User: What are this target and starting design, and how do they sit together?

Target: MTMFGRVNRSREAILKLVILGDENLKVAVDAVIDTGFNGDLILPLETISELGLKIQGYQKAILGDGTISQFQVYAATVIWDGARKLVEVNAATSGALIGMGLLEGYKLEVDSIPDGVVTIGVLEL

Starting nanobody: QVQLVESGGGLVQVGGSLRLSCVVSGSVFDFQLIGWYRQAPGKRREMVADIYGDGGADYAGSVKGRFTISRDNAKKTSYLQMNNVKPEDTGVYYCRLFAFDDYWGQGTQVTVSS

The two are predicted to dock like this:
Amino acid sequence: MTMFGRVNRSREAILKLVILGDENLKVAVDAVIDTGFNGDLILPLETISELGLKIQGYQKAILGDGTISQFQVYAATVIWDGARKLVEVNAATSGALIGMGLLEGYKLEVDSIPDGVVTIGVLEL
Amino acid sequence: QVQLVESGGGLVQVGGSLRLSCVVSGSVFDFQLIGWYRQAPGKRREMVADIYGDGGADYAGSVKGRFTISRDNAKKTSYLQMNNVKPEDTGVYYCRLFAFDDYWGQGTQVTVSS
């Protein structure tokens, strides 16, 4: 199965990602594909709150200035390649990002022009 | 262009059965999630059933056990089997495809008569 997205006017590869909430709630977000992010998914805190996502745990990270910060990790179910998939969610003040964790096993193709096609398909080896 | 066309609506007696179809046409190939929604006059459009690409399904509580959603990926078609219909099932039924954009059909009327 192949997932499709678009390059927006800000030169970002966008995929519309459906996220499941409580009581059959389904929210679609425009997520930027970010191959520099090695996790699954980043969501804005507002989106996490609206969906009622549950805290899964905490992580520690060393920031750019060398300080250690602790941040909450959430879990969410998303629709990925036509199936429900439980993923790890990191909160940020940025928009939604799709990382290399979700892309594992997939080939990403990007026509890097405005309105260019983004294609994500199962990697055939 | 992606198009969704519902069919199979009509008049049905209370306790009867009706099968709706939604045919998807166009160049879109990510048939991941398709939903059926309904709208009664003066009410908001409400979710009835969703079917995922893997065949899993979710139902609104008001239709669970009476309605069955299915899909035929080769025909790019979703079906909504409506059994034991009630007056509150009256409304316009729409199919929705979750793809790069949100796509909706034009709707098919279902009228449950007593």

Model: The target is a clan AA aspartic protease from an unclassified Chamaesiphon, possibly just one domain. All structures and binding effects here are computed, not measured. Numbering is sequential along each chain.

The nanobody's CDR1 lies against target Met1, Phe4, Val18 and Gly82, while CDR3 reaches target Phe4 to Arg6, Lys16 and Val18. In CDR2, Asp50 forms a salt bridge with target Lys26, Asp58 pairs with target Lys26 and Arg84, and the backbone at 53 and 54 hydrogen-bonds to target Gly82.

User: What does Ala99Lys in the binder's CDR3 do?

Model: It is predicted to be deleterious. Ala99 only grazes target Lys16, and the mutant has no reliable placement. Adding positive charge near that lysine may be the cause.

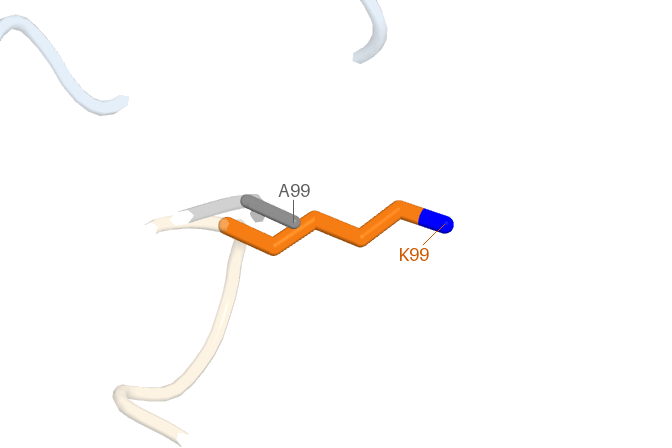
Ala99Lys, with no target residue near enough to draw; close-ups show old side chains gray, new ones orange and target residues blue. Only one of the repeated predictions is pictured each time, with dashes for its possible hydrogen bonds; some don't hold up in repeat predictions, and the text doesn't count them.

User: What about Phe29Leu, Gly56Asp and Phe100Asp, one in each CDR?

Model: The modelled interaction gets stronger, making this the working design. Leu29 keeps the contact with target Phe4. Asp56 forms a salt bridge with target Arg84, which glycine merely skirted. Asp100 gives up phenylalanine's contacts with target Phe4 to Arg6 and only brushes Lys16. The new charge pair plausibly helps, but no edit is isolated.

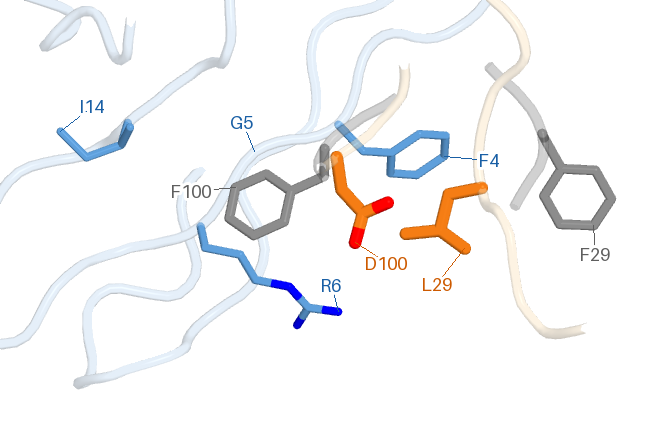
Phe100Asp and Phe29Leu with target Phe4, Gly5, Arg6 and Ile14.

User: And Asp54Asn in CDR2?

Model: This is predicted to be neutral and is not kept. Both residues touch target Ala83 and bond to Gly82 through the backbone, an interaction that needs no side-chain charge.

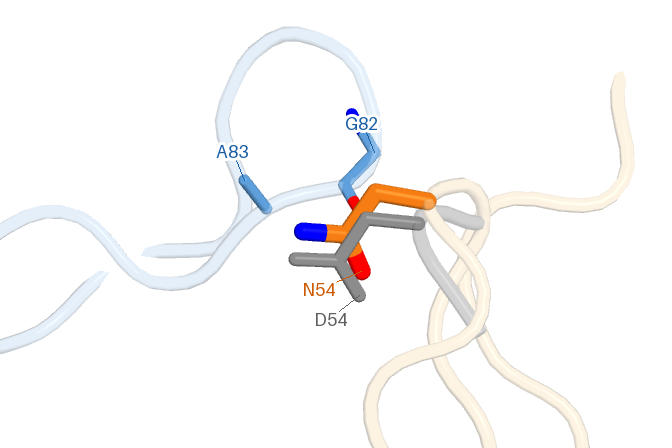
Asp54Asn with target Gly82 and Ala83.

User: How does Leu33Lys in CDR1 fare?

Model: The modelled interaction gets much weaker. Leu33 rests against target Lys26, so a lysine here probably brings like charges together. The mutant finds no dependable binding position.

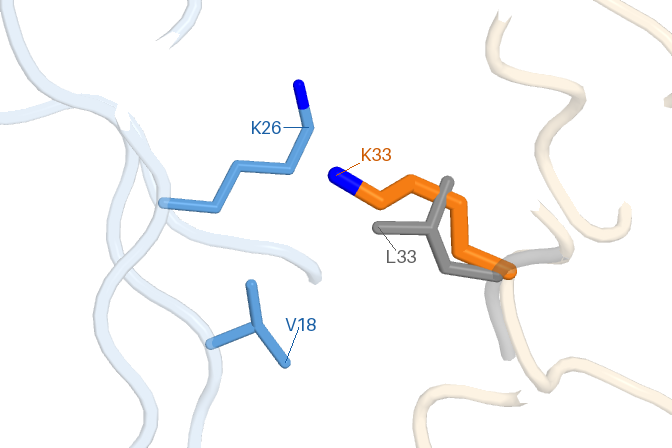
Leu33Lys overlaid on the earlier pose, with target Val18 and Lys26.

User: Next is Gly53Leu in CDR2.

Model: The prediction is deleterious. Leucine reaches target Met1 and Gly82, but binder positions 53 and 54 lose their backbone hydrogen bonds to Gly82. The added nonpolar contact apparently cannot repay that loss.

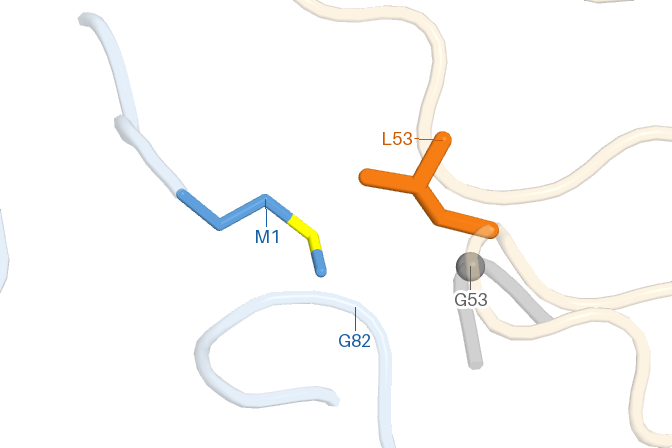
Gly53Leu with target Met1 and Gly82.

User: Suppose CDR2 takes Asp50Ser, Tyr52Arg and Asp54Val together.

Model: That is predicted to be strongly deleterious, and no trustworthy pose emerges. The edits remove a salt bridge to target Lys26, replace the ring lying against target Ile79 and Arg84 with a positive charge, and put a branched residue beside target Gly82. Any could contribute.

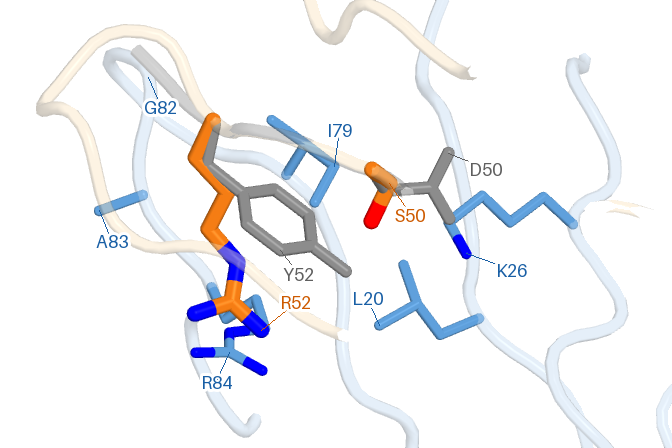
Tyr52Arg and Asp50Ser overlaid on the earlier pose, with target Lys26, Ile79 and Arg84.

User: What happens with Gly53Asn and Asp54Tyr?

Model: The modelled interaction weakens. Asn53 touches target Met1 and Tyr54 hydrogen-bonds to the backbone of target Asp81. However, the backbone bonds to target Gly82 disappear, as does binder Asp56's salt bridge, and these losses may outweigh the gains.

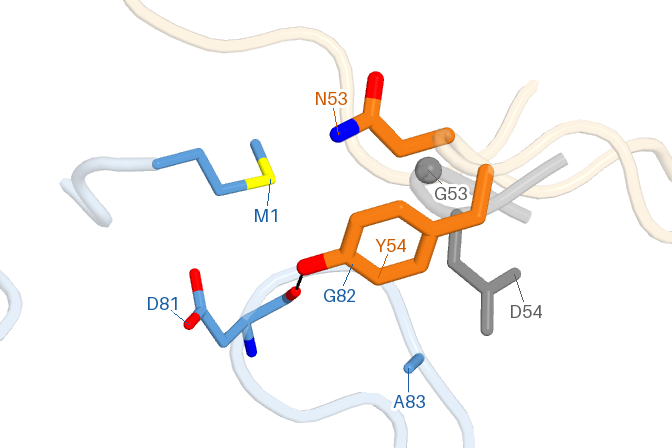
Asp54Tyr and Gly53Asn with target Met1, Asp81, Gly82 and Ala83.

User: And Gln32Gly, Asp54Trp and Phe98Leu?

Model: A much weaker interaction is predicted, with the placement uncertain. CDR1 loses the glutamine that bonds to target Gly82, CDR2 gains bulk beside that same loop, and CDR3 loses its ring against target Val18. Their effects cannot be separated.

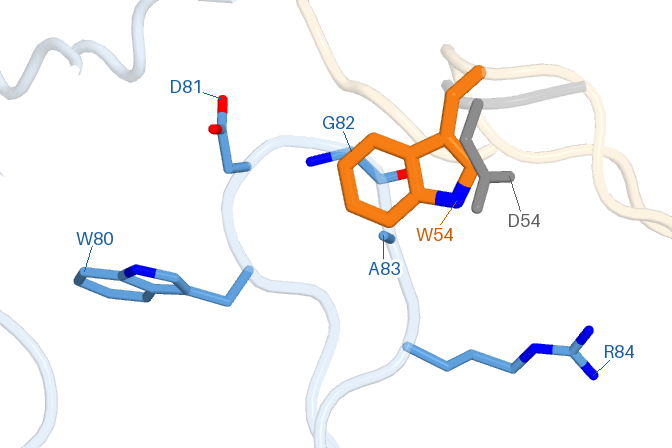
Asp54Trp overlaid on the earlier pose, with target Trp80 through Arg84.

User: What about Asp30Gly in CDR1?

Model: It is predicted to be beneficial and joins the working design. Asp30 touches target Phe4 and bonds to its backbone, whereas glycine hardly reaches it. Binder Gln32 trades its bond to target Gly82 for contact with Ile79, and binder Leu33 gains target Val18. Perhaps a more flexible loop lets these neighbours settle.

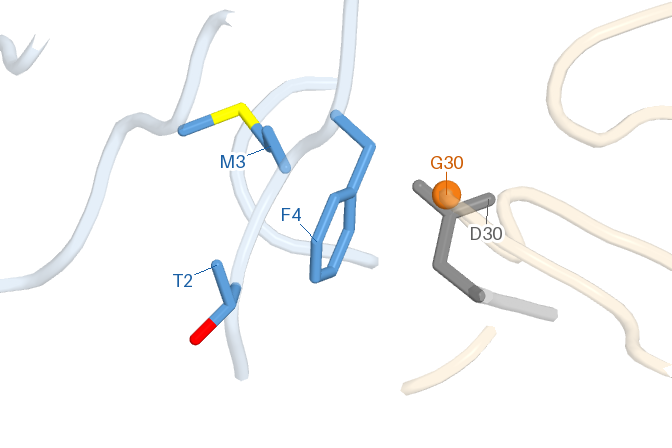
Asp30Gly with target Thr2, Met3 and Phe4.

User: How does Asp50His in CDR2 compare?

Model: The modelled interaction becomes far weaker. Histidine still touches target Lys26, but the salt bridge is gone, suggesting that the negative charge matters more than contact alone.

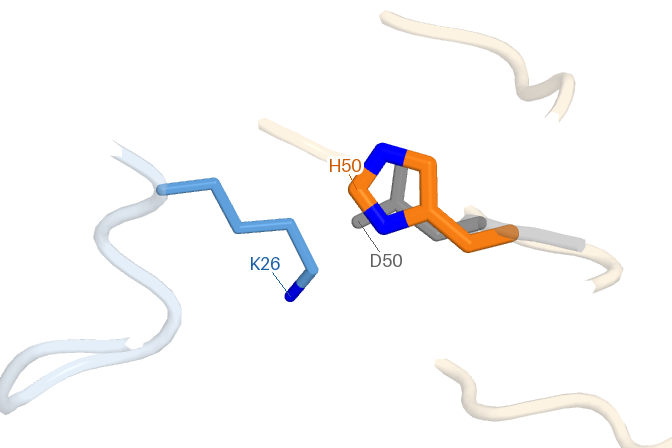
Asp50His with target Lys26.

User: And Asp100Tyr in CDR3?

Model: This mutant is predicted to be deleterious. Aspartate only skims target Lys16, while tyrosine lies against target Phe4 and Gly5 and hydrogen-bonds to Arg6. Those added contacts do not explain the result, though losing an acid near basic residues might.

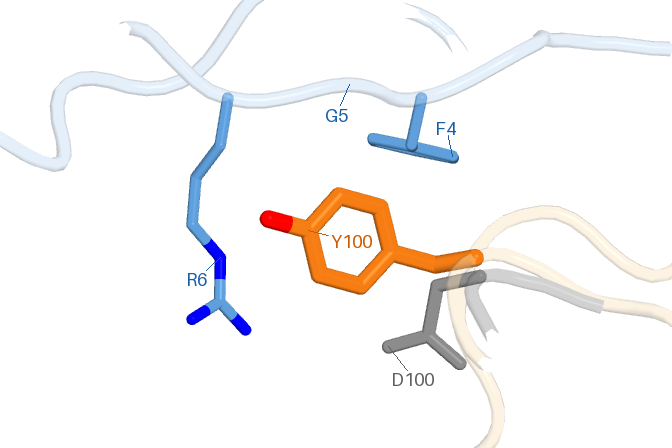
Asp100Tyr with target Phe4, Gly5 and Arg6.

User: What does Asp54Asn do now that Gly30 is present?

Model: This time the modelled interaction strengthens, and the edit is kept. Its own contacts with target Gly82 and Ala83 are unchanged, but binder Gln32 now hydrogen-bonds to the backbone of target Asp81 and Gly82, while some nonpolar contacts are lost. The earlier neutral result suggests the benefit depends on the surrounding sequence.

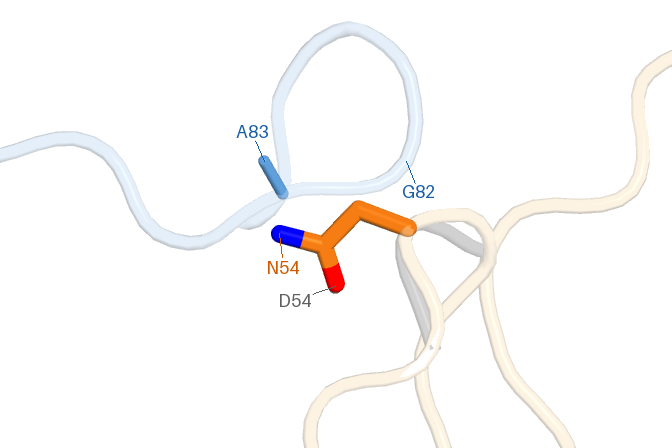
Asp54Asn with target Gly82 and Ala83.

User: Next come Phe31Ile in CDR1 and Gly53Gln in CDR2.

Model: The pair is predicted to be beneficial, and both carry forward. Position 31 stays marginal to target Met1. Gln53 leans on target Met1 and Gly82 while keeping the backbone bond that the leucine and asparagine mutants lost. Binder Gln32 also gains target Met1, Met3 and Ile79. Neither edit can take sole credit.

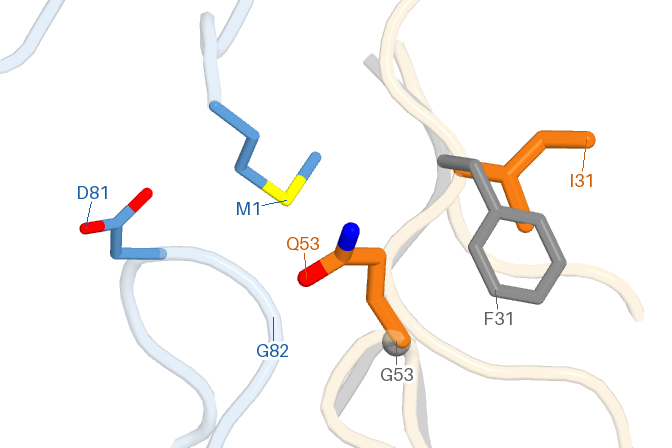
Gly53Gln and Phe31Ile with target Met1, Asp81 and Gly82.

User: What about Tyr52Trp in CDR2?

Model: The modelled interaction gets weaker. Tryptophan still covers target Ile79 and Gly82 to Arg84, but loses tyrosine's hydrogen bond to target Lys26, presumably for want of the hydroxyl. Framework contacts with target Asn24 and Lys26 also go.

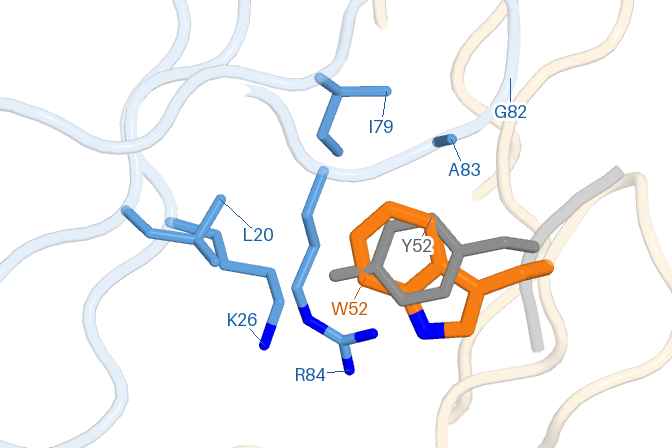
Tyr52Trp with target Lys26, Ile79, Gly82, Ala83 and Arg84.

User: And Gly30Ser with Gln32Leu in CDR1?

Model: Together they are predicted to be highly deleterious. Ser30 makes no lasting contact, and the nanobody shifts. Leu32 meets target Lys16 and Val18, abandoning glutamine's place among target Met1, Met3 and Ile79. Leucine cannot make the side-chain hydrogen bonds to target Asp81 and Gly82, a likely factor, though it is not tested alone.

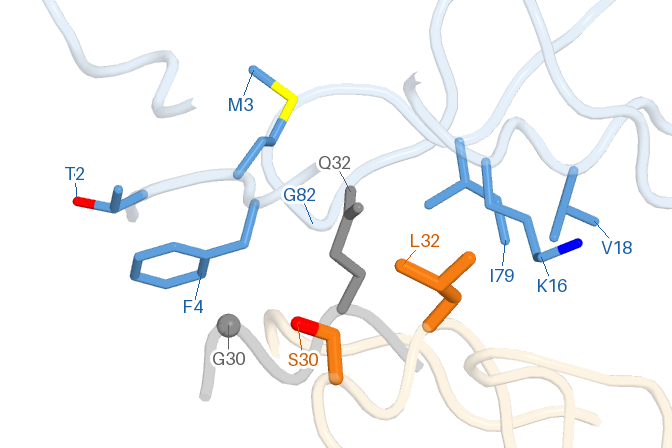
Gln32Leu and Gly30Ser with target Met3, Phe4, Lys16, Val18, Ile79 and Gly82.

User: How does Asp58Ile in CDR2 fare?

Model: The modelled interaction weakens sharply. Isoleucine still touches target Arg84 but cannot replace the salt bridges to it and Lys26. Binder Gln32 loses contacts too, so the acid may help position the whole nanobody.

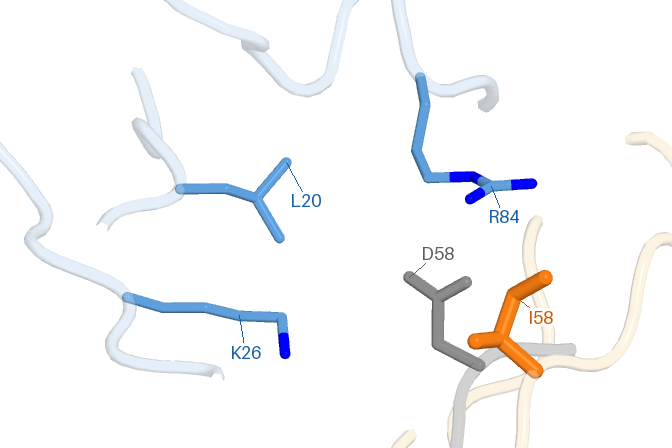
Asp58Ile with target Leu20, Lys26 and Arg84.

User: What do Asp50Glu and Asn54Ser do in that loop?

Model: Their predicted effect is deleterious. Glu50 retains the salt bridge to target Lys26, but Ser54 loses the backbone bond to target Gly82, and framework bonds to target Asn24 vanish. Either the longer acid or the serine could be responsible.

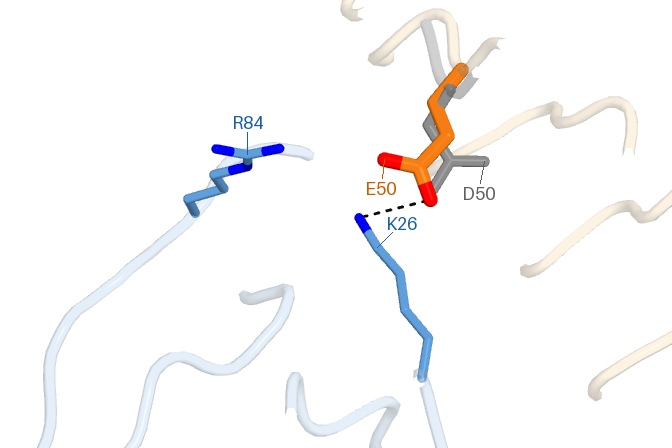
Asp50Glu with target Lys26 and Arg84.

User: And Gly30Ile with Tyr52His?

Model: The modelled interaction is much weaker, with no credible docked arrangement. Isoleucine may constrain CDR1 near target Phe4, while the shorter histidine may miss tyrosine's bond to target Lys26 and cover Ile79 less well.

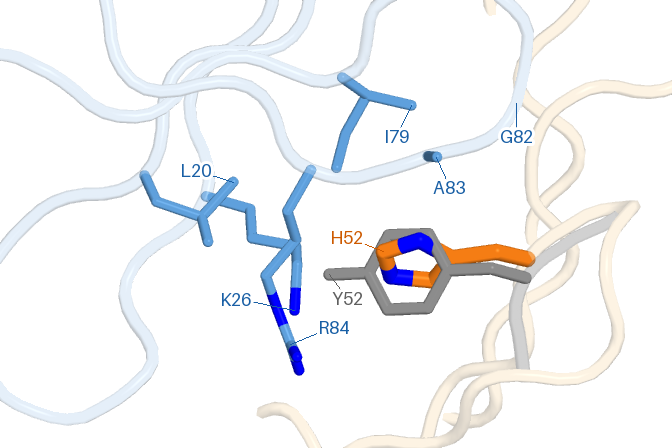
Tyr52His overlaid on the earlier pose, with target Lys26, Ile79 and Arg84.

User: What about Leu29Thr in CDR1?

Model: It is predicted to be markedly deleterious. Threonine still touches target Phe4, yet binder Gln32 loses target Met3, and framework contacts with target Asn24 and Lys26 drop away. A smaller, more polar residue may anchor the loop less well than leucine or phenylalanine.

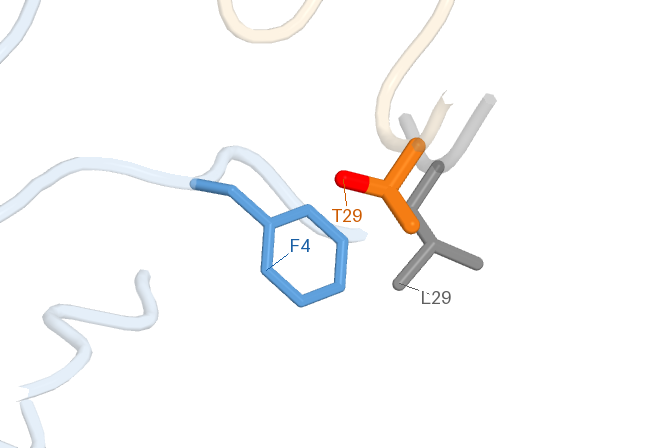
Leu29Thr with target Phe4.

User: Which design comes out best overall?

Model: The working design carrying Phe29Leu, Asp30Gly, Phe31Ile, Gly53Gln, Asp54Asn, Gly56Asp and Phe100Asp. Its modelled interaction is far stronger than the starting design's, and its interface is confidently predicted.

Final sequence: QVQLVESGGGLVQVGGSLRLSCVVSGSVLGIQLIGWYRQAPGKRREMVADIYQNGDADYAGSVKGRFTISRDNAKKTSYLQMNNVKPEDTGVYYCRLFADDDYWGQGTQVTVSS

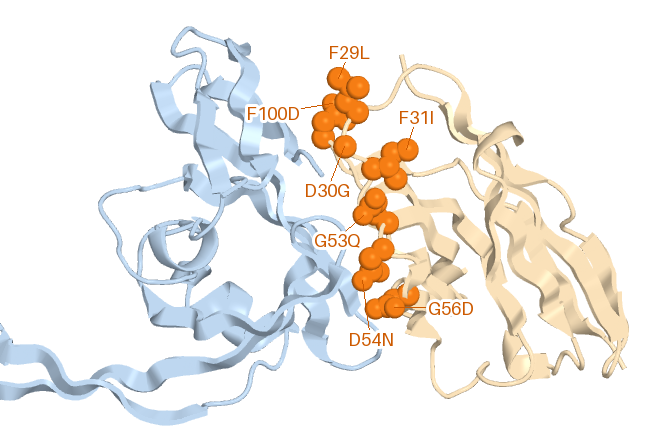
The final complex, with the target pale blue, the binder pale orange and side chains that differ from the start as orange spheres.

User: What does this target want from a binder?

Model: The predictions favor acids facing target Lys26 and Arg84, supplied by binder Asp50, Asp56 and Asp58, with Tyr52 bonding to that lysine and covering target Ile79. At the target's Asp81–Gly82 loop, they favor hydrogen bonds from binder Gln32 and the backbone of Gln53 and Asn54. Nonpolar support comes from binder Leu29 against target Phe4 and binder Phe98 against target Val18 and Ile79. Glycine suits binder position 30, and aspartate outperforms tyrosine at 100.

They disfavor lysine at binder positions 33 and 99, losing the acid at 50 or 58, replacing Tyr52, threonine at 29, and side chains that add contact at the expense of the backbone bonds to target Gly82.